The target is a Fur family transcriptional regulator (ferric uptake regulator) from Lewinellaceae.

Target sequence: MARRKTKSQTAILDLLQKEPNALSHDGITAKLEEGMDRVTIYRILNRFVEDGLAHRIVADDGRQYFASCKADCSHDHTAHGHLHFRCVVCDQVECVPGEVDYRLPDGYRVDNSNIILSGSCKTCSEA

Starting minibinder: SAAARRARMMQMLDDLQYLVSAMMENVETGKVKGRNPEEVKDDLEDMAEMVAQLKVMSKGDPAAKERTARLAAQYKEVVRRVNQ

Backbone model:
């Protein structure tokens, strides 16, 4: 078994794992301690996505967000999509438990799904 | 599947392009000198691994092979500039 994680990798993975929301690259940069360069953060995030430790979400604001991929996250692209919710009030992006039933015309094959909804999150709806 | 492998290769090409460009910007602006040397070393080692993987992945795709060769050359220039 090869050595796997540097201090920088551990810091980013720990941040993603404790964070309830998906974070943008800027959000990750802002939450990390001083001294980690954007090149290092970008490289590590891409490696985590490649290795299945995180997944990338493109939200309706055009930004990329990253969330940890817990051990129970599916890596089967045909079996499971990720459901996410962007709050237009607070701009948080949540990984939401749930299913989406969708219908396609005949002749389409779904290889991946990445569904994002937008609206007011639970917190902002209660405020 | 063959489609999934190609998509992975294309993503890795895009990632390496960003990393090479961003690291060269660090060099050109002098920022690399102020960075943690171990982080810079780790960045460069991961990019080297990406180059090696892309050389294997691109063998059956002439366009990807050519793009890989250009990125490999740009990576070598980054390494040379960081080590000056």
């Amino acid at each position: 078994m090869a050595r796997r994680k540097t201090k920088s990798q551990t810091a980013i993975l720990d941040l993603l794992q404790k964070e309830p929301n998906a974070l943008s690259h800027d959000g990750i940069t802002a939450k990390l301690e001083e001294g980690m360069d954007r090149v290092t953060i970008y490289r590590i995030l891409n490696r985590f996505v490649e290795d299945g430790l995180a997944h990338r979400i493109v939200a309706d604001d055009g930004r990329q967000y990253f969330a940890s991929c817990k051990a129970d996250c599916s890596h089967d692209h045909t079996a499971h999509g990720h459901l996410h919710f962007r709050c237009v009030v607070c701009d948080q992006v949540e990984c939401v438990p749930g299913e989406v039933d969708y219908r396609l015309p005949d002749g389409y094959r779904v290889d991946n799904s990445n569904i994002i909804l937008s609206g007011s999150c639970k917190t902002c709806s209660e405020a | 599947s063959a489609a999934a492998r190609r998509a992975r290769m294309m993503q890795m090409l895009d990632d390496l392009q960003y990393l090479v460009s961003a690291m060269m910007e660090n060099v050109e602006t002098g920022k690399v000198k102020g960075r943690n040397p171990e982080e810079v070393k780790d960045d460069l080692e991961d990019m080297a691994e990406m180059v090696a993987q892309l050389k294997v992945m691109s063998k059956g795709d002439p366009a990807a092979k050519e793009r890989t060769a250009r990125l490999a050359a740009q990576y070598k220039e980054v390494v040379r500039r960081v080590n000056q």

All structures and binding outcomes here come from computation, and none has been measured.

## Trial 1: Positions 8, 35 and 39

Q: How do Arg8His, Arg35Met and Glu39Asp in the binder alter its interaction with the target?

A: The predicted interaction is greatly enhanced. In the first helix, His8 gives up arginine's salt bridge to the target's Glu50. In the loop, Met35 still lies against the target's Asp37 but loses the salt bridge to it and a hydrogen bond to Thr40. In the second helix, the shorter Asp39 keeps a hydrogen bond to the target's Ser8 and settles against its Thr40.

Shedding two positive charges may suit this arginine-rich surface, though no single change can be credited. This variant becomes the reference, the design that later trials build on and are compared with.

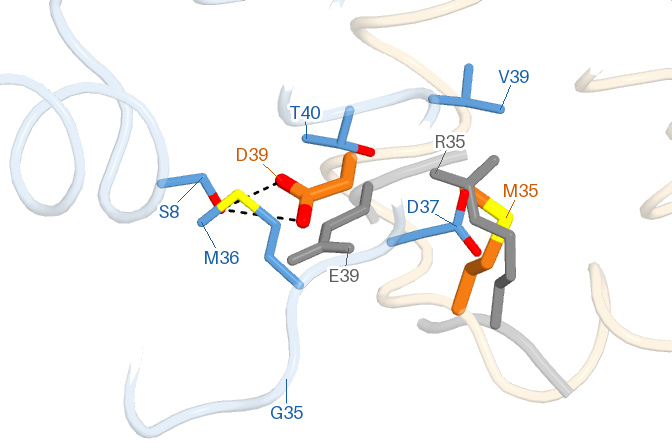
Glu39Asp and Arg35Met near the target's Ser8, Asp37 and Thr40, with old side chains gray, new ones orange and target residues blue. In every panel, a dashed line is a polar contact in that particular model; the text goes by what most predictions agree on, which may be fewer bonds.

## Trial 2: Positions 31, 46 and 49

Q: Would swapping the reference for the Lys31Arg, Asp46Gln, Glu49Tyr variant improve binding?

A: No, the model predicts a large setback. The binder sits differently, and loop residue 31 loses its salt bridge to the target's Asp37. On the second helix, Gln46 and Tyr49 cannot replace the salt bridges to the target's Arg43 and Arg47. Instead, Gln46 meets the target's Tyr42 and Asn46, and Tyr49 reaches its Gln64 and Gly62 backbone. These contacts seem a poor trade for the charge pairing.

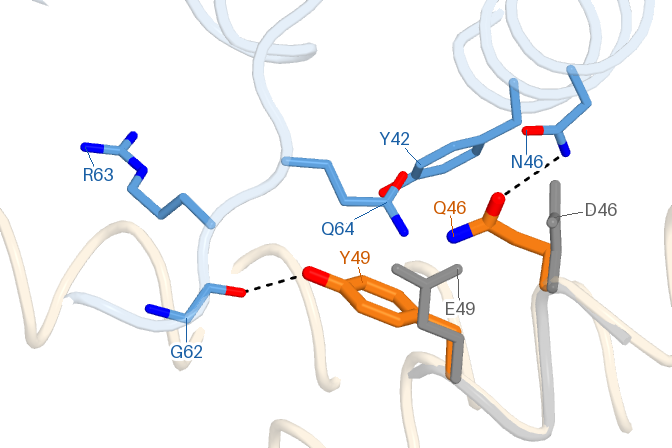
Asp46Gln and Glu49Tyr near the target's Tyr42, Asn46, Gly62 and Gln64, with the old binder overlaid on the new pose.

## Trial 3: Positions 19 and 49

Q: Is the Leu19Glu, Glu49Gly variant a stronger binder than the reference, or a weaker one?

A: Neither; it is predicted to bind about equally. On the first helix, Glu19 lies against the target's Tyr42 and Arg43 as leucine does, but misses Val39. Gly49 drops the salt bridge to the target's Arg47, and the binder's Asp46 loses its bridge to Arg43. Glu49 therefore looks dispensable, unless the new acid at 19 compensates. The reference stays.

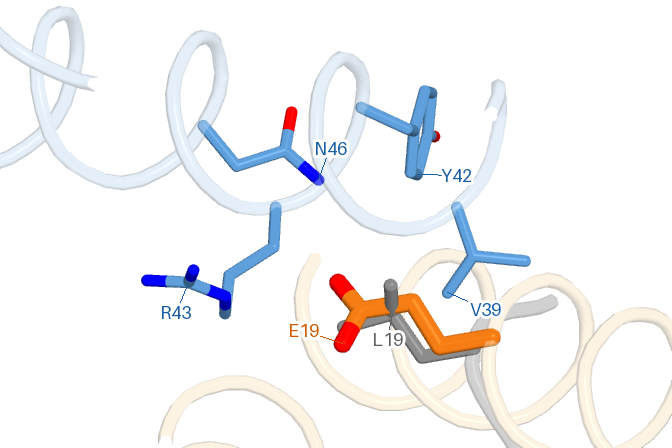
Leu19Glu beside the target's Val39, Tyr42 and Arg43.

## Trial 4: Positions 26, 35 and 49

Q: Asn26Gln, Met35Gln and Glu49Gln: good idea or bad idea for binding?

A: Bad idea; predicted binding drops sharply, and the model cannot place the binder reliably. In the reference, Asn26 on the first helix hydrogen-bonds to the target's Asp37 and Arg38, while Met35 rests against that same aspartate. A longer amide at 26 may overshoot its partners. Gln49 also removes the charge facing the target's Arg47, although trial 3 tolerates that loss.

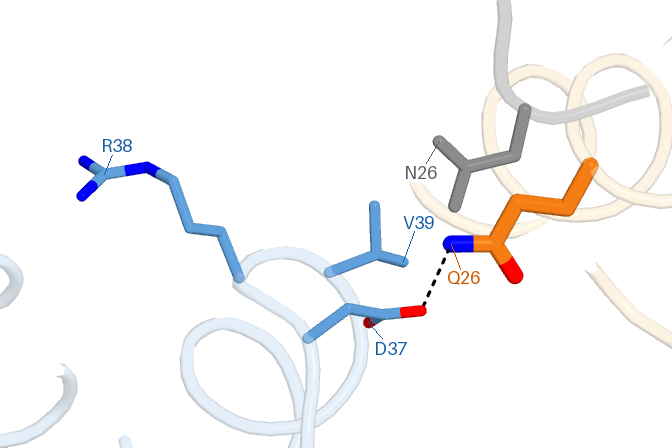
Asn26Gln beside the target's Asp37 and Arg38.

## Trial 5: Positions 43 and 49

Q: Is the Asp43Glu, Glu49Gln variant an improvement or a regression?

A: A large predicted regression, with no dependable binding arrangement. The binder's Asp43, on the second helix, normally nestles against the target's Val39, Thr40 and Arg43, hydrogen-bonding to the threonine and pairing with the arginine. Glutamate keeps the charge but adds a carbon, perhaps too much for this spot. Gln49 appears in trial 4 as well, so it remains a suspect.

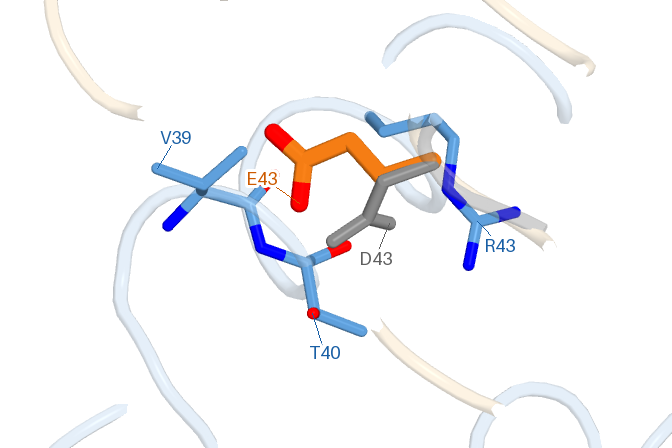
Asp43Glu near the target's Val39, Thr40 and Arg43, with the variant overlaid on the earlier pose.

## Trial 6: Positions 22 and 79

Q: Would the Ala22Leu, Val79Ala variant bind more weakly than the reference, or more strongly?

A: More strongly, by the model's estimate. On the first helix, alanine only grazes the target's Arg38 and Val39, whereas Leu22 makes a proper hydrophobic contact with the valine. Nearby, the binder's Tyr18 gains hydrogen bonds to the target's His25 and Arg38. The binder's Asp15 loses a hydrogen bond to the target's Asn46, and its Glu25 a salt bridge to Arg38.

Position 79, in the third helix, makes no lasting target contact with either side chain, so Leu22 is the likelier cause. Both changes enter the new reference.

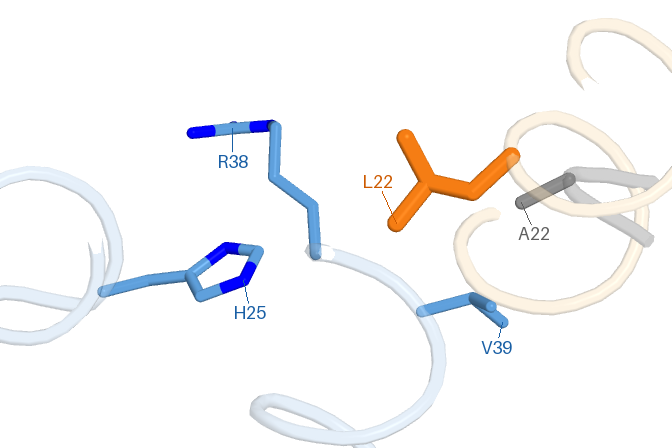
Ala22Leu beside the target's His25, Arg38 and Val39.

## Trial 7: Positions 11, 18 and 43

Q: What do Gln11Thr, Tyr18Leu and Asp43Gln do to the interaction?

A: It is greatly diminished in the prediction, and the binder's placement becomes uncertain. In the reference, Gln11 on the first helix leans on the target's Arg56, and Tyr18 lies against its His25 and Tyr42. Threonine has less reach, leucine lacks the ring and hydroxyl, and Gln43 has no charge to offer the target's Arg43. Any of these could matter.

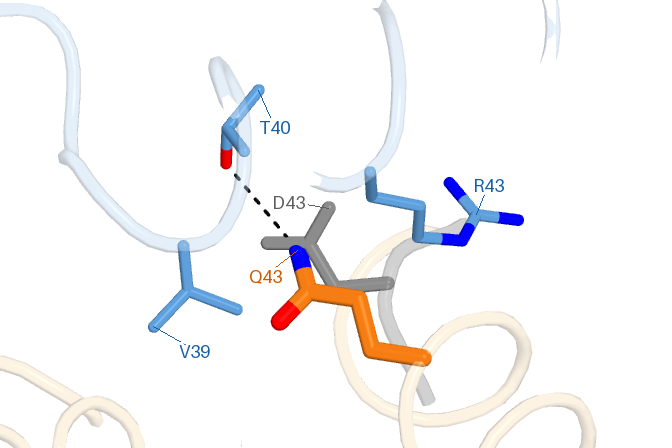
Asp43Gln beside the target's Val39, Thr40 and Arg43.

## Trial 8: Positions 8, 11 and 19

Q: Would adopting His8Tyr, Gln11Met and Leu19Ile improve our hold on the target?

A: No, a setback is predicted. Tyr8, like histidine, only skims the target's Glu50, and Met11 has less contact with its Arg56 than glutamine does. Ile19 keeps the target's Tyr42 but loses Arg43, perhaps because it branches closer to the backbone than leucine. Thinner contact along the first helix may explain the decline.

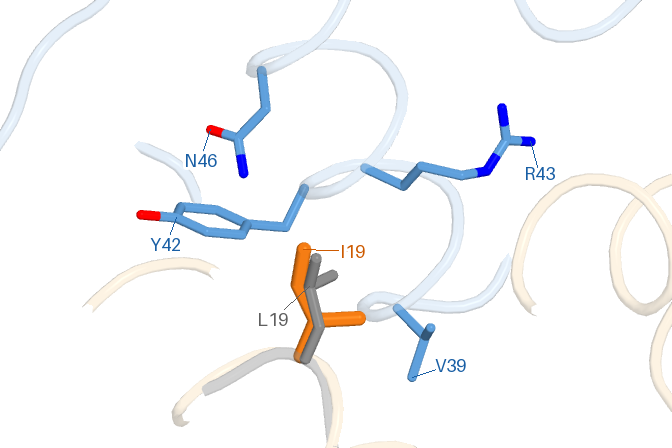
Leu19Ile beside the target's Tyr42 and Arg43.

## Trial 9: Positions 18 and 46

Q: Which better describes the Tyr18Phe, Asp46Glu variant: stronger than the reference, or weaker?

A: Neither; its computed binding is about the same. Phe18 loses the hydrogen bonds to the target's His25 and Arg38 but stays against His25 and Tyr42, suggesting that the ring matters more than the hydroxyl. Glu46 keeps the salt bridge to the target's Arg47 and touches Arg43 without bridging to it. New contacts from the binder's Leu22 and Met35, to the target's Arg38 and Val39 respectively, may offset the losses. The reference stays.

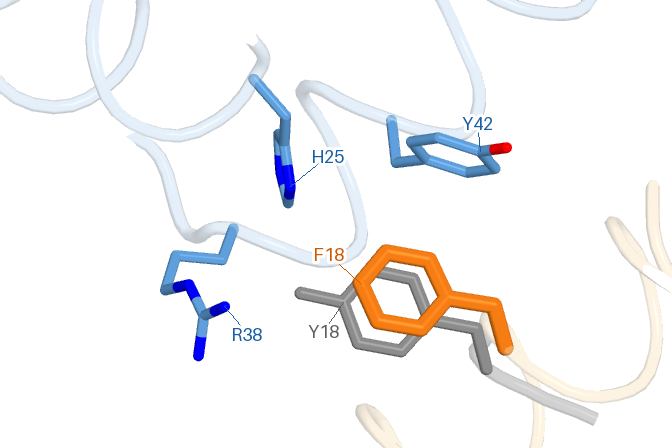
Tyr18Phe among the target's His25, Arg38 and Tyr42.

## Trial 10: Positions 15 and 22

Q: Are Asp15Arg and Leu22Ile a good idea for binding?

A: A bad one; expected affinity falls. Asp15, on the first helix, hydrogen-bonds to the target's Tyr42, touches its Asn46 and pairs with its Arg56. Arg15 loses all of this and puts a positive charge near that arginine. The binder's Gln11 and Tyr18 also slip from the target's Arg56 and His25. Since Ile22 still contacts the target's Val39, the charge reversal is the more plausible cause.

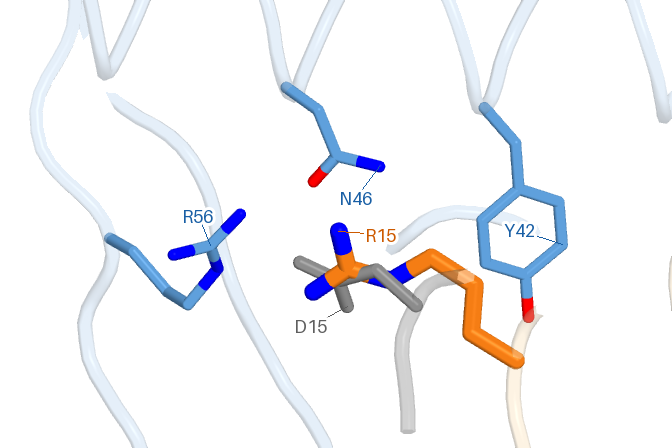
Asp15Arg near the target's Tyr42, Asn46 and Arg56.

## Trial 11: Positions 15, 19 and 43

Q: Do Asp15Leu, Leu19Pro and Asp43Gly add up to an improvement or a regression?

A: A regression, according to the model. Leu15 cannot make aspartate's polar bonds and only brushes the target's Asn46. Pro19 touches the target's Tyr42 alone and may strain the helix, while Gly43 gives up the bonds to its Thr40 and Arg43. The binder's Glu38 and Asp42 find new contacts around the target's Thr6 and Lys7, apparently too little to compensate.

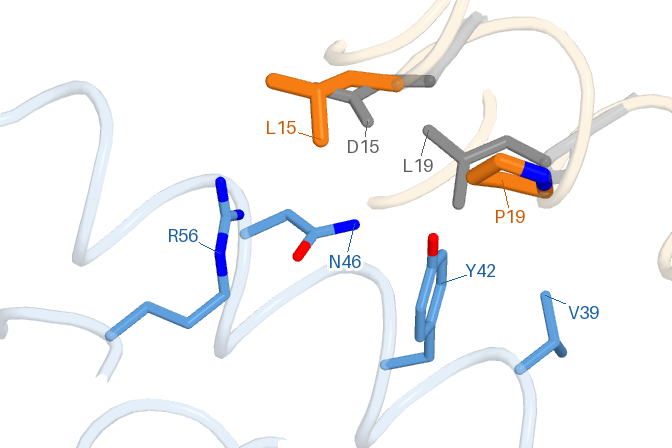
Asp15Leu and Leu19Pro near the target's Tyr42, Asn46 and Arg56, with the old binder overlaid on the new pose.

## Trial 12: Positions 19, 23 and 47

Q: Would Leu19Met, Met23Ile and Met47Arg make binding weaker or stronger?

A: Much weaker, most likely, as the model finds no convincing complex. In the reference, Leu19 covers the target's Tyr42 and Arg43, Met23 on the first helix meets its Val39, and Met47 on the second lies just within reach of that valine. An arginine at 47 may bring unwelcome charge to this hydrophobic patch, though the other two changes reshape it too.

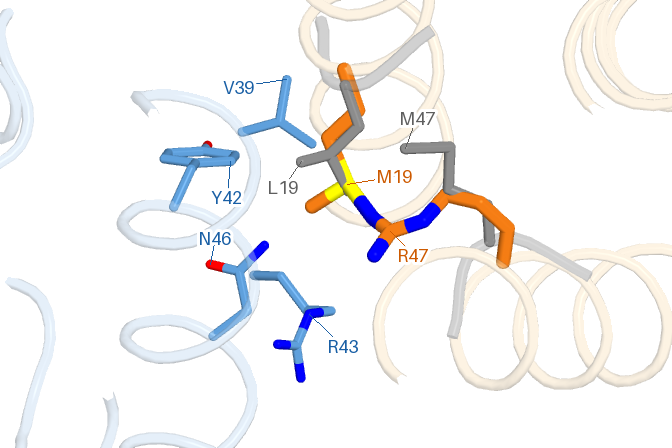
Leu19Met and Met47Arg near the target's Val39, Tyr42 and Arg43.

## Trial 13: Positions 39 and 43

Q: How does the interaction respond to Asp39Phe and Asp43Leu?

A: The modelled interaction is severely diminished, leaving no trustworthy pose. The two aspartates normally sit against the target's Thr40, with Asp39 bonding to its Ser8 and Asp43 to Thr40 and Arg43. Bulkier hydrophobic side chains can make none of those bonds and probably fit this polar site poorly.

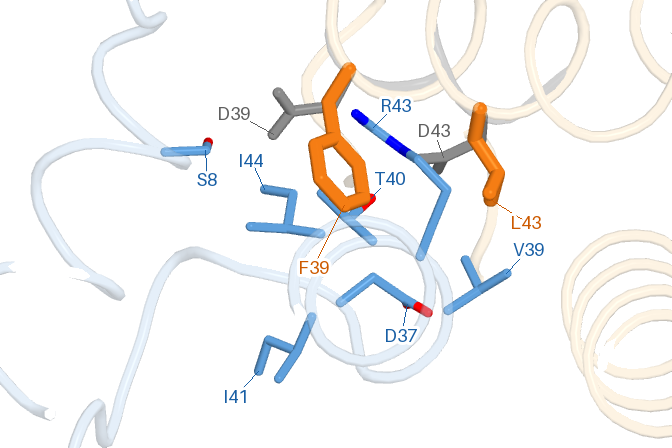
Asp39Phe and Asp43Leu near the target's Ser8, Thr40 and Arg43, with the variant overlaid on the earlier pose.

## Trial 14: Positions 11, 18 and 19

Q: Would switching to the Gln11Glu, Tyr18Phe, Leu19Ile variant be a step up?

A: No, it is a major predicted setback, and the binding mode is unresolved. The contacts don't readily explain this. Glu11 might be expected to suit the target's Arg56, Phe18 is tolerated beside its His25 and Tyr42 in trial 9, and Ile19 still allows a defined complex in trial 8. Either Glu11 or the combination may be responsible.

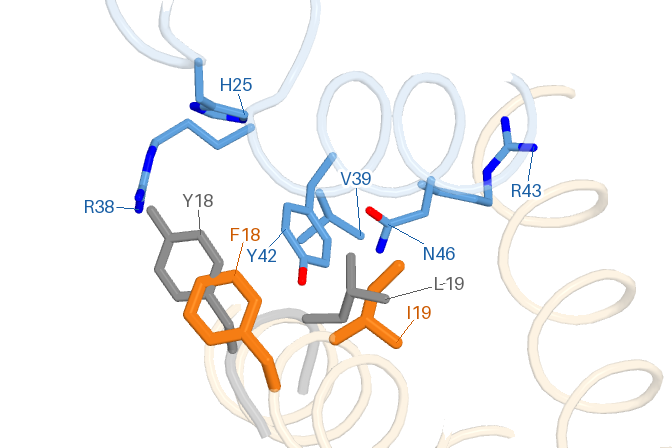
Tyr18Phe and Leu19Ile near the target's His25, Arg38, Tyr42 and Arg43.

## Trial 15: Positions 8, 31 and 43

Q: Is the His8Asn, Lys31Gln, Asp43Tyr variant the stronger or the weaker binder?

A: Far weaker in the model, which cannot settle on a placement. His8 has little contact with the target's Glu50 to lose. Gln31, however, cannot form lysine's salt bridge to the target's Asp37, and Tyr43 puts a large neutral ring where a small acid meets its Thr40 and Arg43.

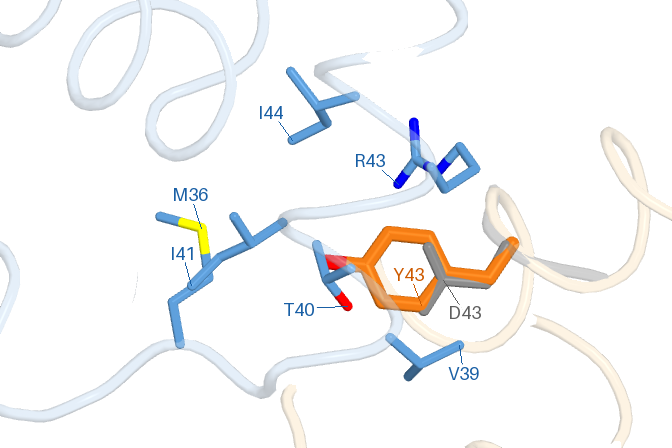
Asp43Tyr near the target's Val39, Thr40 and Arg43, with the variant overlaid on the earlier pose.

## Trial 16: Positions 31 and 43

Q: What about just Lys31Gln and Asp43Tyr: good idea or bad?

A: Bad idea; computed binding again falls steeply, without a reliable pose. His8Asn is therefore not needed for the decline. Losing the salt bridges to the target's Asp37 and Arg43, perhaps with crowding from the tyrosine, seems sufficient, although the two changes cannot be separated.

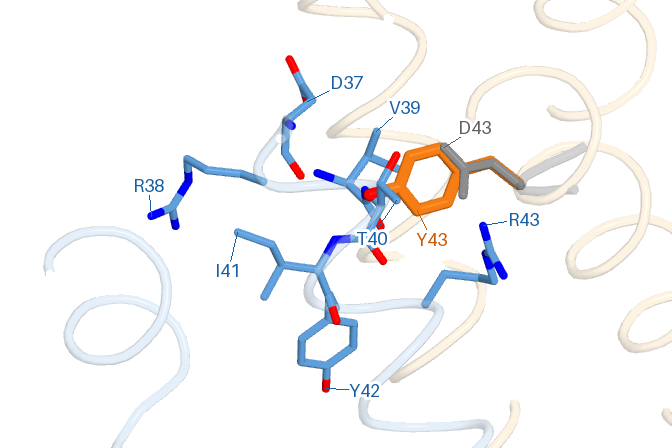
Asp43Tyr near the target's Asp37, Thr40 and Arg43, with the variant overlaid on the earlier pose.

## Trial 17: Positions 43 and 46

Q: Is the Asp43Asn, Asp46Phe variant an improvement or a regression over the reference?

A: A predicted regression. Asn43, close to aspartate in size, hydrogen-bonds to the target's Thr40 and Arg43, and Phe46 spreads across its Tyr42, Arg43, Asn46 and Arg47. Neither can form a salt bridge. The binder's Asp39 and Asp42 take over the pairing with the target's Arg43, but Asp15 loses its bridge to Arg56. Broad contact appears not to replace well-placed charge.

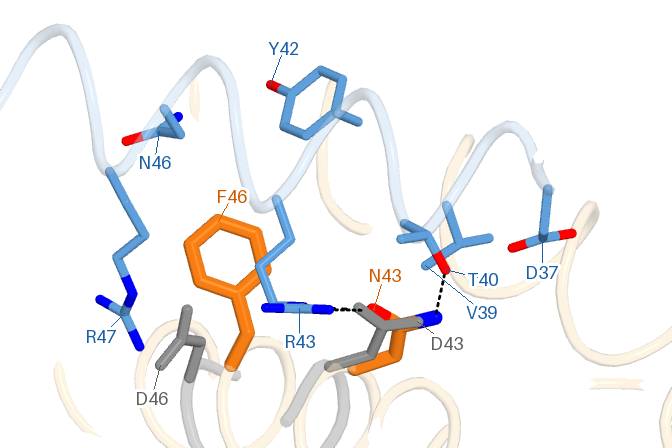
Asp43Asn and Asp46Phe near the target's Thr40, Tyr42, Arg43 and Arg47.

## The final design

The best design comes from trial 6 and carries Arg8His, Ala22Leu, Arg35Met, Glu39Asp and Val79Ala. It is predicted to bind far better than the start, with a confidently modelled interface.

Final sequence: SAAARRAHMMQMLDDLQYLVSLMMENVETGKVKGMNPEDVKDDLEDMAEMVAQLKVMSKGDPAAKERTARLAAQYKEVARRVNQ

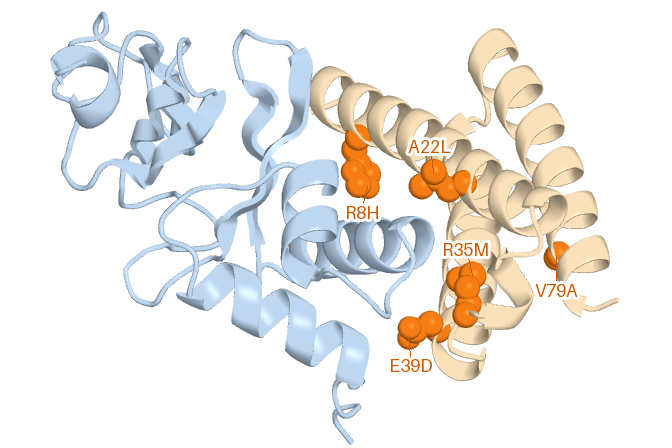
The whole final complex, with the target pale blue, the binder pale orange and side chains that differ from the start as orange spheres.

## What this target wants

The predictions favor acids facing the target's arginines: the binder's Asp15 at Arg56, Asp43 at Arg43, and an acid at 46 for Arg47. Position 43 looks especially demanding. Every variant that replaces its aspartate fares worse, and those with bulkier side chains lose a reliable pose, though each carries other changes too.

Along the first helix, the models favor an aromatic ring at 18 against the target's His25 and Tyr42, and a side chain at 19 that reaches both its Tyr42 and Arg43. Hydrophobic Leu22 and Met23 cover the target's Val39, and Gln11 rests on its Arg56. The binder's Asn26, Lys31 and Met35 gather around the target's Asp37, while Asp39 bonds to its Ser8.

The predictions argue against positive charge at binder position 15 and possibly 47, added bulk at 43, and exchanging these salt bridges for neutral contacts.